Scientist: What is the target, and where does the binder sit?

Colleague: It is a DUF6984 domain-containing protein from Betaproteobacteria. The binder, a nanobody, sits across a face of strands and their adjoining loops. All structures and outcomes here are computed predictions, plausible but unverified by measurement.

Scientist: The target sequence is: MRTLLDDEIPLLRRLLVLGGRQERTDHLLIEPLADGGMGSFRIGEFAAVRKLGYTAAEVHFSDADGILVTAVLNVDTQDQLFEVDVWKVDFSSLQRWPIEGAMASVPSSPLLLRTGSPPSEL

The starting nanobody is: QVQLQESGGGLVQAGGSLRLSCAASGSIRGIRLMGWYRQAPGKQRELVAVIIGGIIQYADSVKGRFTISRDNAKNTVYLQMDSLRPEDTAVYYCNAAVYSSGYTQYWGQGTQVTVSS

Numbering runs sequentially along each chain, without an antibody scheme. Suppose the binder carries G30->P and Y103->R. Is it a poorer binder?

Colleague: No, it is predicted to be about as good, so the start stays. CDR1 position 30 makes no lasting contact either way. In CDR3, tyrosine lies against the target's T70, V72, D85 and W87, while arginine only grazes D85 in a shifted pose. The contacts don't explain why that loss is tolerated.

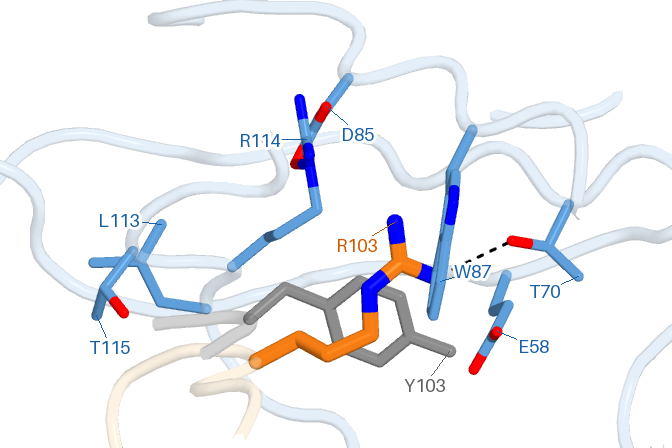
Y103->R near target T70, D85 and W87, with the old side chain gray, the new one orange and target residues blue. Dashes in these pictures mark polar contacts in a single prediction; a bond that most other predictions lack is treated as absent in the text.

Scientist: What is the effect of Y103->F on binding?

Colleague: Neutral, by prediction, and it isn't kept. Without its hydroxyl, the ring retains only the target's W87, while binder I52 picks up target T70, perhaps compensating.

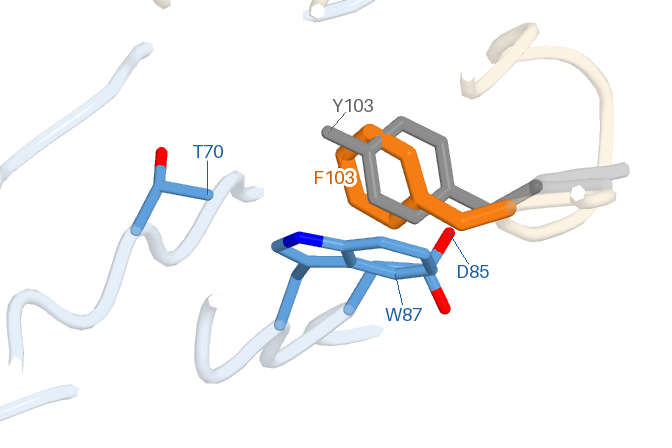
Y103->F beside target T70, D85 and W87.

Scientist: Would one anticipate weaker binding from I52->R with Y103->F?

Colleague: Yes, weaker binding is expected, and the mutant cannot be placed reliably. CDR2's I52 normally rests on the target's H60. Since Y103->F alone is neutral, the likely cause is putting a long, charged side chain at that hydrophobic position.

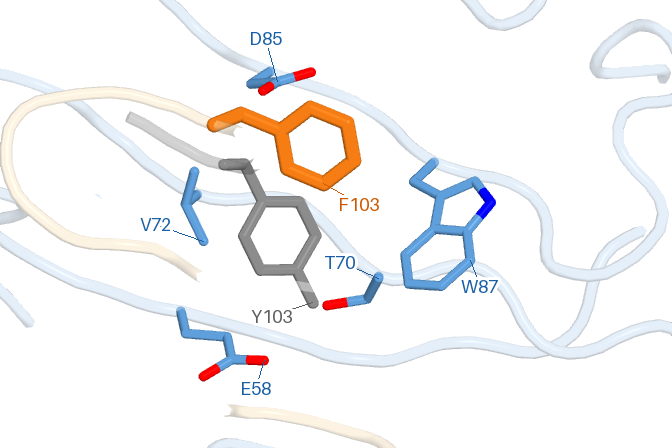
Y103->F laid onto the earlier pose, near target T70, V72 and W87.

Scientist: After Y103->H, does the nanobody bind more or less avidly?

Colleague: More avidly, the predictions suggest, making this the best design so far. The pose shifts, and histidine meets the target's D35 and M38 in place of tyrosine's partners. A smaller, polar ring may suit this acidic neighborhood.

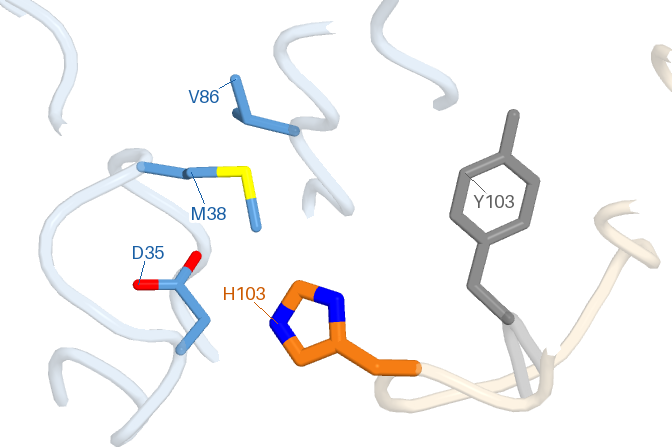
Y103->H with target D35, M38 and V86.

Scientist: Suppose L33->A is added to that. Does binding suffer?

Colleague: No, predicted binding is far better, and the mutation is carried forward. This CDR1 residue still touches the target's W87, but the nanobody resettles. Its I52 also reaches W87, and the backbones of its S100 and G102 hydrogen-bond to target N74 and E83, respectively. Leucine's bulk probably obstructs that fit.

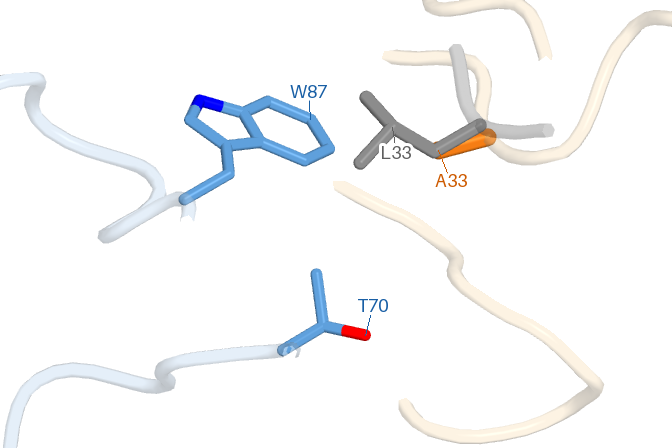
L33->A beside target T70 and W87.

Scientist: What is the effect of A97->S with Y99->F, both in CDR3?

Colleague: Negative, as modelled. Serine still touches the target's W87 but is more polar, and phenylalanine lacks tyrosine's hydrogen bond to target E58. The pose moves, and binder S100 loses its bond to target N74. Either mutation could be responsible.

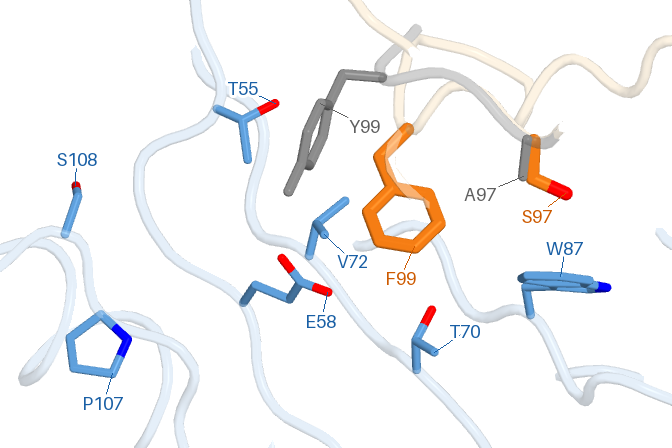
A97->S and Y99->F among target E58, V72 and W87.

Scientist: Should a mutant with G54->I and Y99->P bind less well than the best design so far?

Colleague: Yes, that is the prediction. The CDR2 isoleucine finds no stable partner. Proline keeps the target's V72 and gains a backbone bond to N74, but gives up T55 and E58. Binder R32 also loses its salt bridge to target D85. The mutations' effects can't be separated.

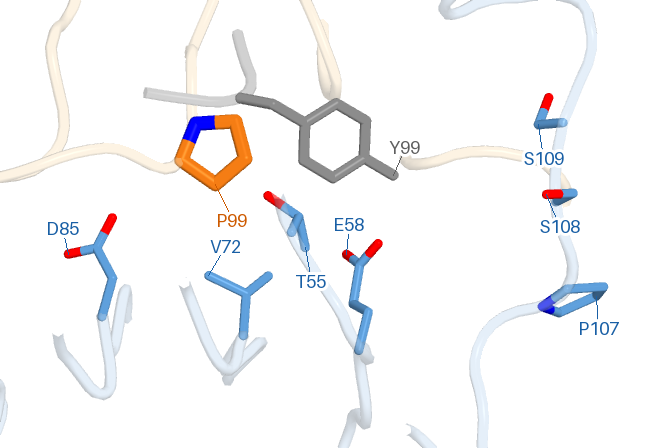
Y99->P near target T55, E58 and V72.

Scientist: After G53->S and S100->F, is binding more or less avid?

Colleague: Less avid, in the prediction. CDR2's new serine meets the target's V106, and CDR3's phenylalanine reaches its L52 and Y54. However, the pose shifts and the backbone bonds to target N74 and E83 disappear. The added packing apparently doesn't repay that loss.

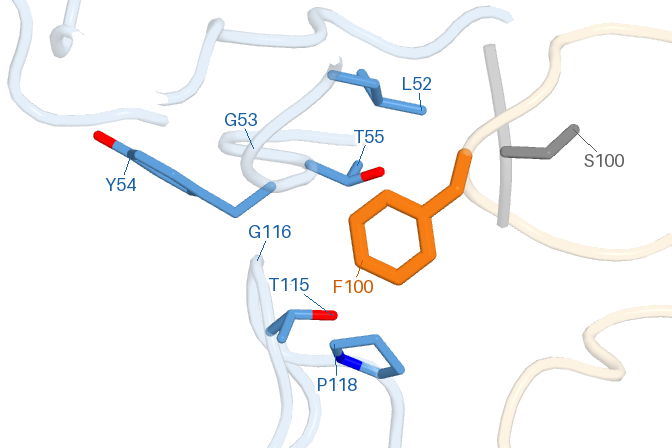
S100->F beside target L52 and Y54.

Scientist: Suppose A33->I and H103->V are present. Is this a poorer binder?

Colleague: Yes, far poorer, as computed. In the best design so far, H103 now hydrogen-bonds to the target's D85 and V86 backbone. Valine keeps only a contact with target W87, while isoleucine restores bulk against that same ring. Both plausibly hurt.

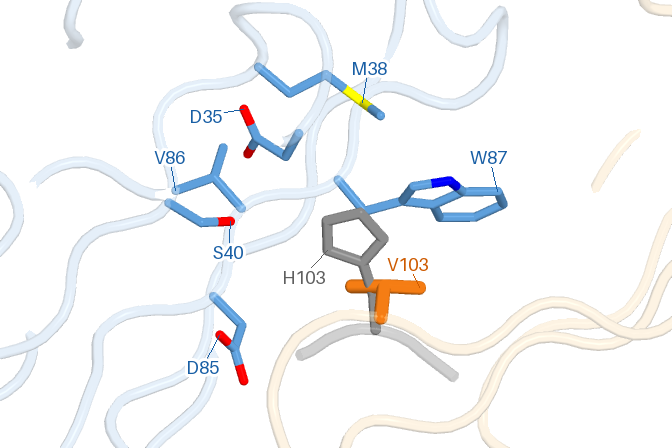
H103->V near target D85, V86 and W87.

Scientist: Briefly, what is the effect of G102->R with H103->W?

Colleague: Strongly negative, by prediction. Glycine's backbone bond to the target's E83 goes, and arginine merely brushes its D85. Tryptophan lies against target T70 and W87 and keeps the backbone bond to D85, but lacks histidine's side-chain bonds. This stretch of CDR3 may be unable to seat so much bulk.

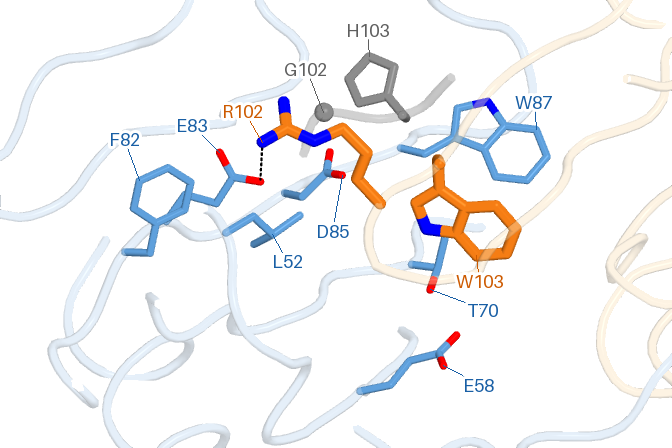
G102->R and H103->W among target E83, D85 and W87.

Scientist: Would one anticipate weaker binding from I55->L?

Colleague: No, comparable binding is expected, and isoleucine stays. Both isomers sit against the target's H60 and L68, so this CDR2 position seems tolerant of different hydrophobic shapes.

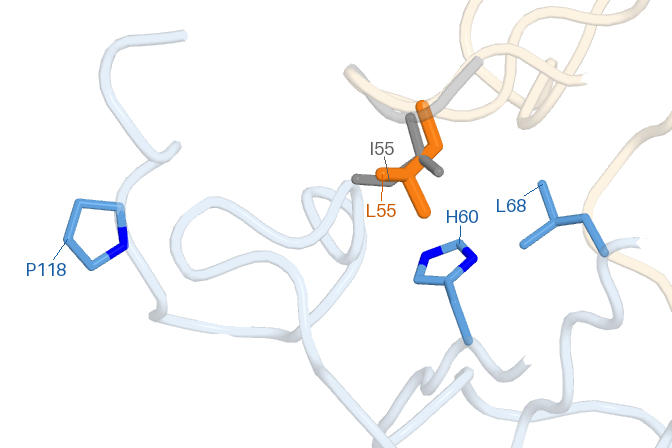
I55->L beside target H60 and L68.

Scientist: After R32->N in CDR1, is binding tighter or looser?

Colleague: Looser, as modelled. Arginine forms salt bridges with the target's E58 and D85 and hydrogen-bonds to its T70. Asparagine, short and neutral, only skims target S108, S109 and L111 in an altered pose. Reach and positive charge both probably matter between these acids.

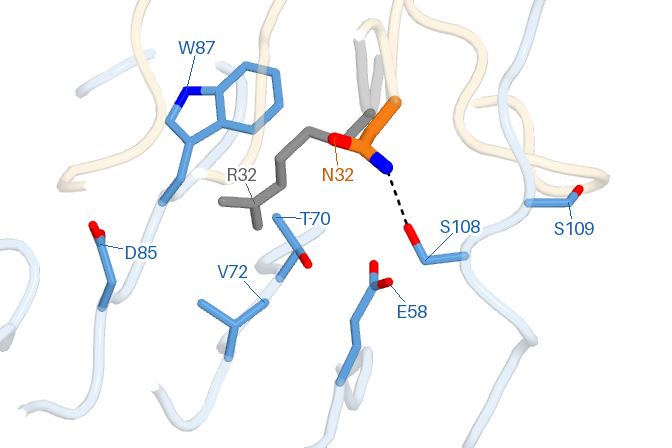
R32->N with target E58, T70 and D85.

Scientist: Suppose CDR3 carries N95->L and A97->V. Does binding weaken?

Colleague: No, it is predicted to strengthen, and this becomes the best design so far. Asparagine hardly reaches the target's W87, whereas leucine settles against its F91. Valine keeps alanine's contact with W87 and offers more nonpolar surface. Better cover for these aromatic rings is a plausible reason, though neither mutation can be credited alone.

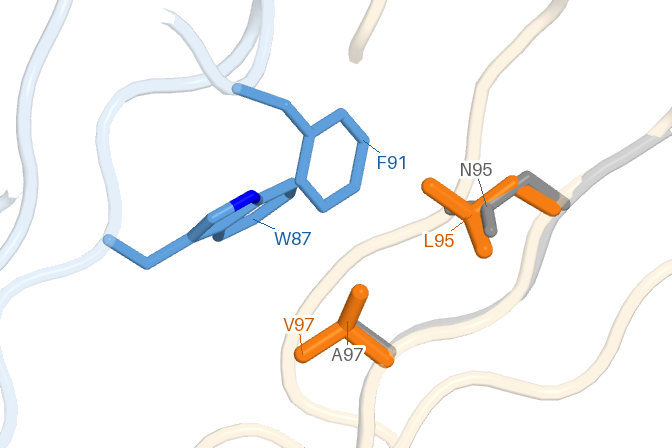
N95->L and A97->V beside target W87 and F91.

Scientist: What does R29->G do to that design's binding?

Colleague: Nothing, by prediction, so arginine stays. Neither residue at this CDR1 position holds on to the target. Binder I55 loses target V106 and P107 at no evident cost.

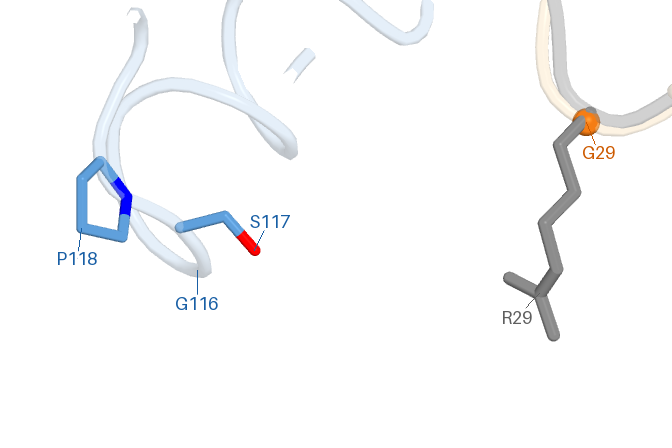
R29->G with target G116, S117 and P118.

Scientist: Should the I55->V mutant bind less well?

Colleague: No, similar binding is expected, and it isn't adopted. The shorter valine keeps the target's H60 and L68 but misses V106 and P107, again suggesting that the latter contacts are dispensable.

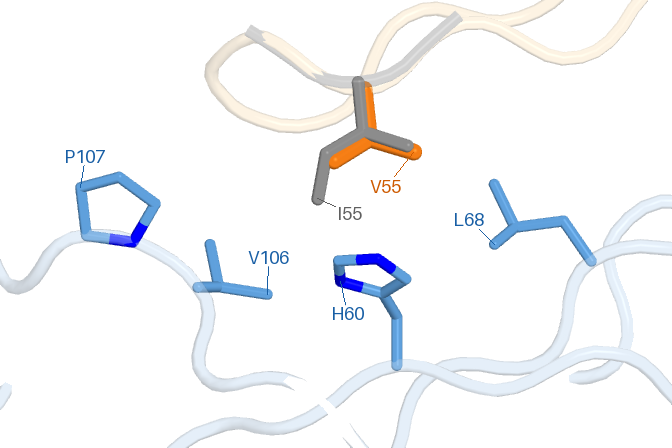
I55->V near target H60, L68, V106 and P107.

Scientist: After L95->A and Y99->P, does it bind more or less avidly?

Colleague: Less avidly, the predictions say. Alanine falls short of the target's F91, and proline again surrenders its T55 and E58. New backbone bonds form in the shifted pose, but binder R32 loses target T70, V72 and D85. Both mutations may contribute.

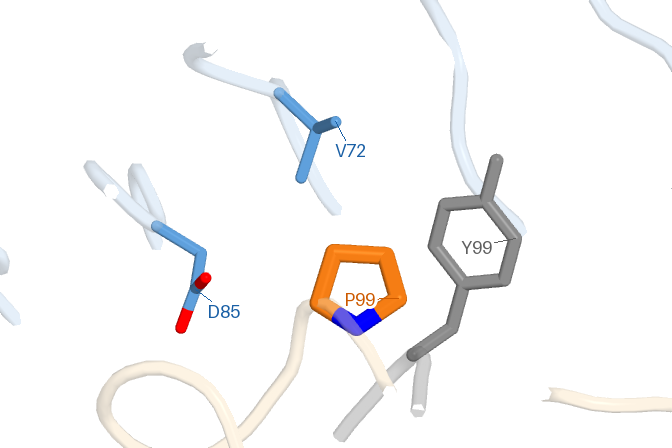
Y99->P near target V72 and D85.

Scientist: Suppose R32->N is made now, with L95 and V97 in place. Is the binder poorer?

Colleague: Yes, far poorer in the prediction. The salt bridges to the target's E58 and D85 vanish, leaving a glancing touch on its S108. As before, binder Y99 also loses target T55 and E58, so arginine may help position CDR3.

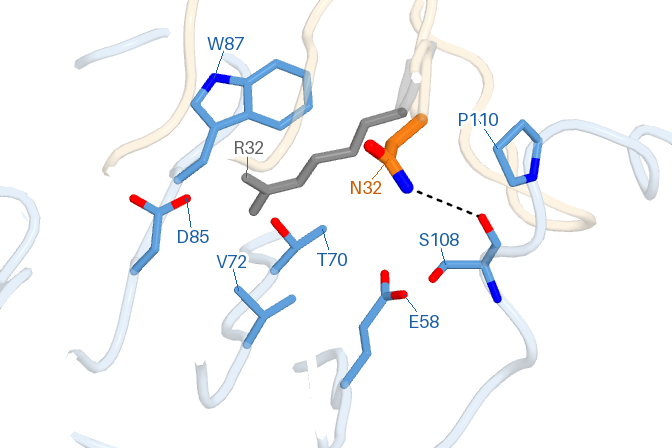
R32->N among target E58, D85 and S108.

Scientist: What is the effect of L95->V with S101->N?

Colleague: Negative, as computed. Valine doesn't reach the target's F91, and binder W107 loses that ring too. Serine hydrogen-bonds to target R42 and E83, while the larger asparagine scarcely meets E83. Either loss could explain the result.

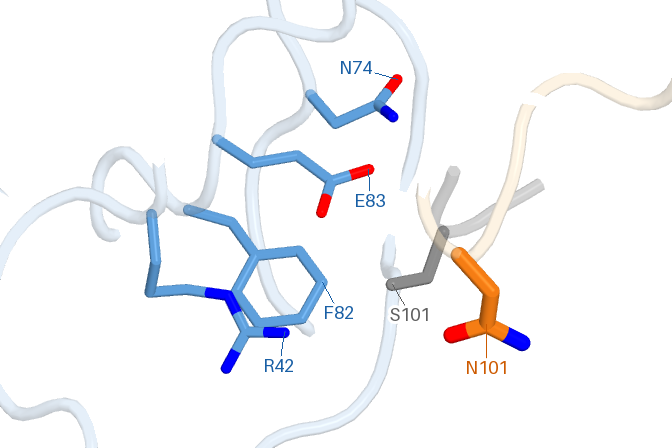
S101->N beside target R42 and E83.

Scientist: Which design is best overall?

Colleague: The one carrying L33->A, N95->L, A97->V and Y103->H, which is predicted to bind far better than the start. Its sequence is: QVQLQESGGGLVQAGGSLRLSCAASGSIRGIRAMGWYRQAPGKQRELVAVIIGGIIQYADSVKGRFTISRDNAKNTVYLQMDSLRPEDTAVYYCLAVVYSSGHTQYWGQGTQVTVSS

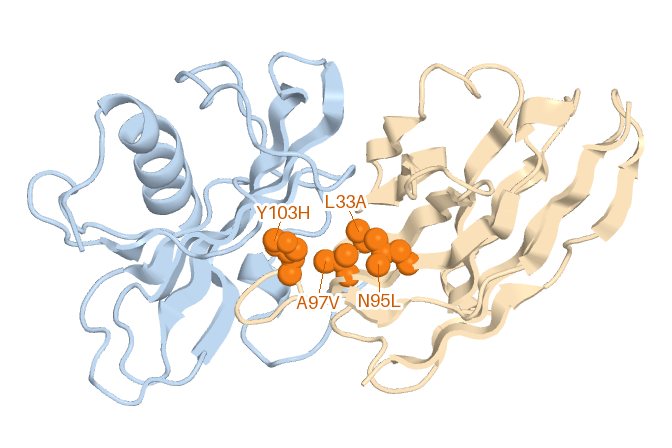
The final complex, with the target pale blue, the binder pale orange and side chains that differ from the start as orange spheres.

Scientist: So what does this target want from a binder?

Colleague: The predictions favor well-sized nonpolar side chains around the target's W87 and F91: a small alanine at binder position 33, with leucine at 95 and valine at 97 supported as a pair. The binder's framework residues Y37 and W107 help cover F91, and its I52 adds packing on W87. Position 55 accepts isoleucine, leucine or valine.

They also favor partners for the target's acids. Binder R32 bridges E58 and D85, while binder Y99, S101 and H103 hydrogen-bond to E58, E83 and D85, respectively. Small residues at binder positions 100 and 102 go with backbone bonds to target N74 and E83.

The clearest things to avoid in the binder are bulk at 33 and losing arginine at 32. Paired mutations also argue, less directly, against arginine at 52, shortening L95, replacing Y99 or H103, and enlarging residues 100 to 102.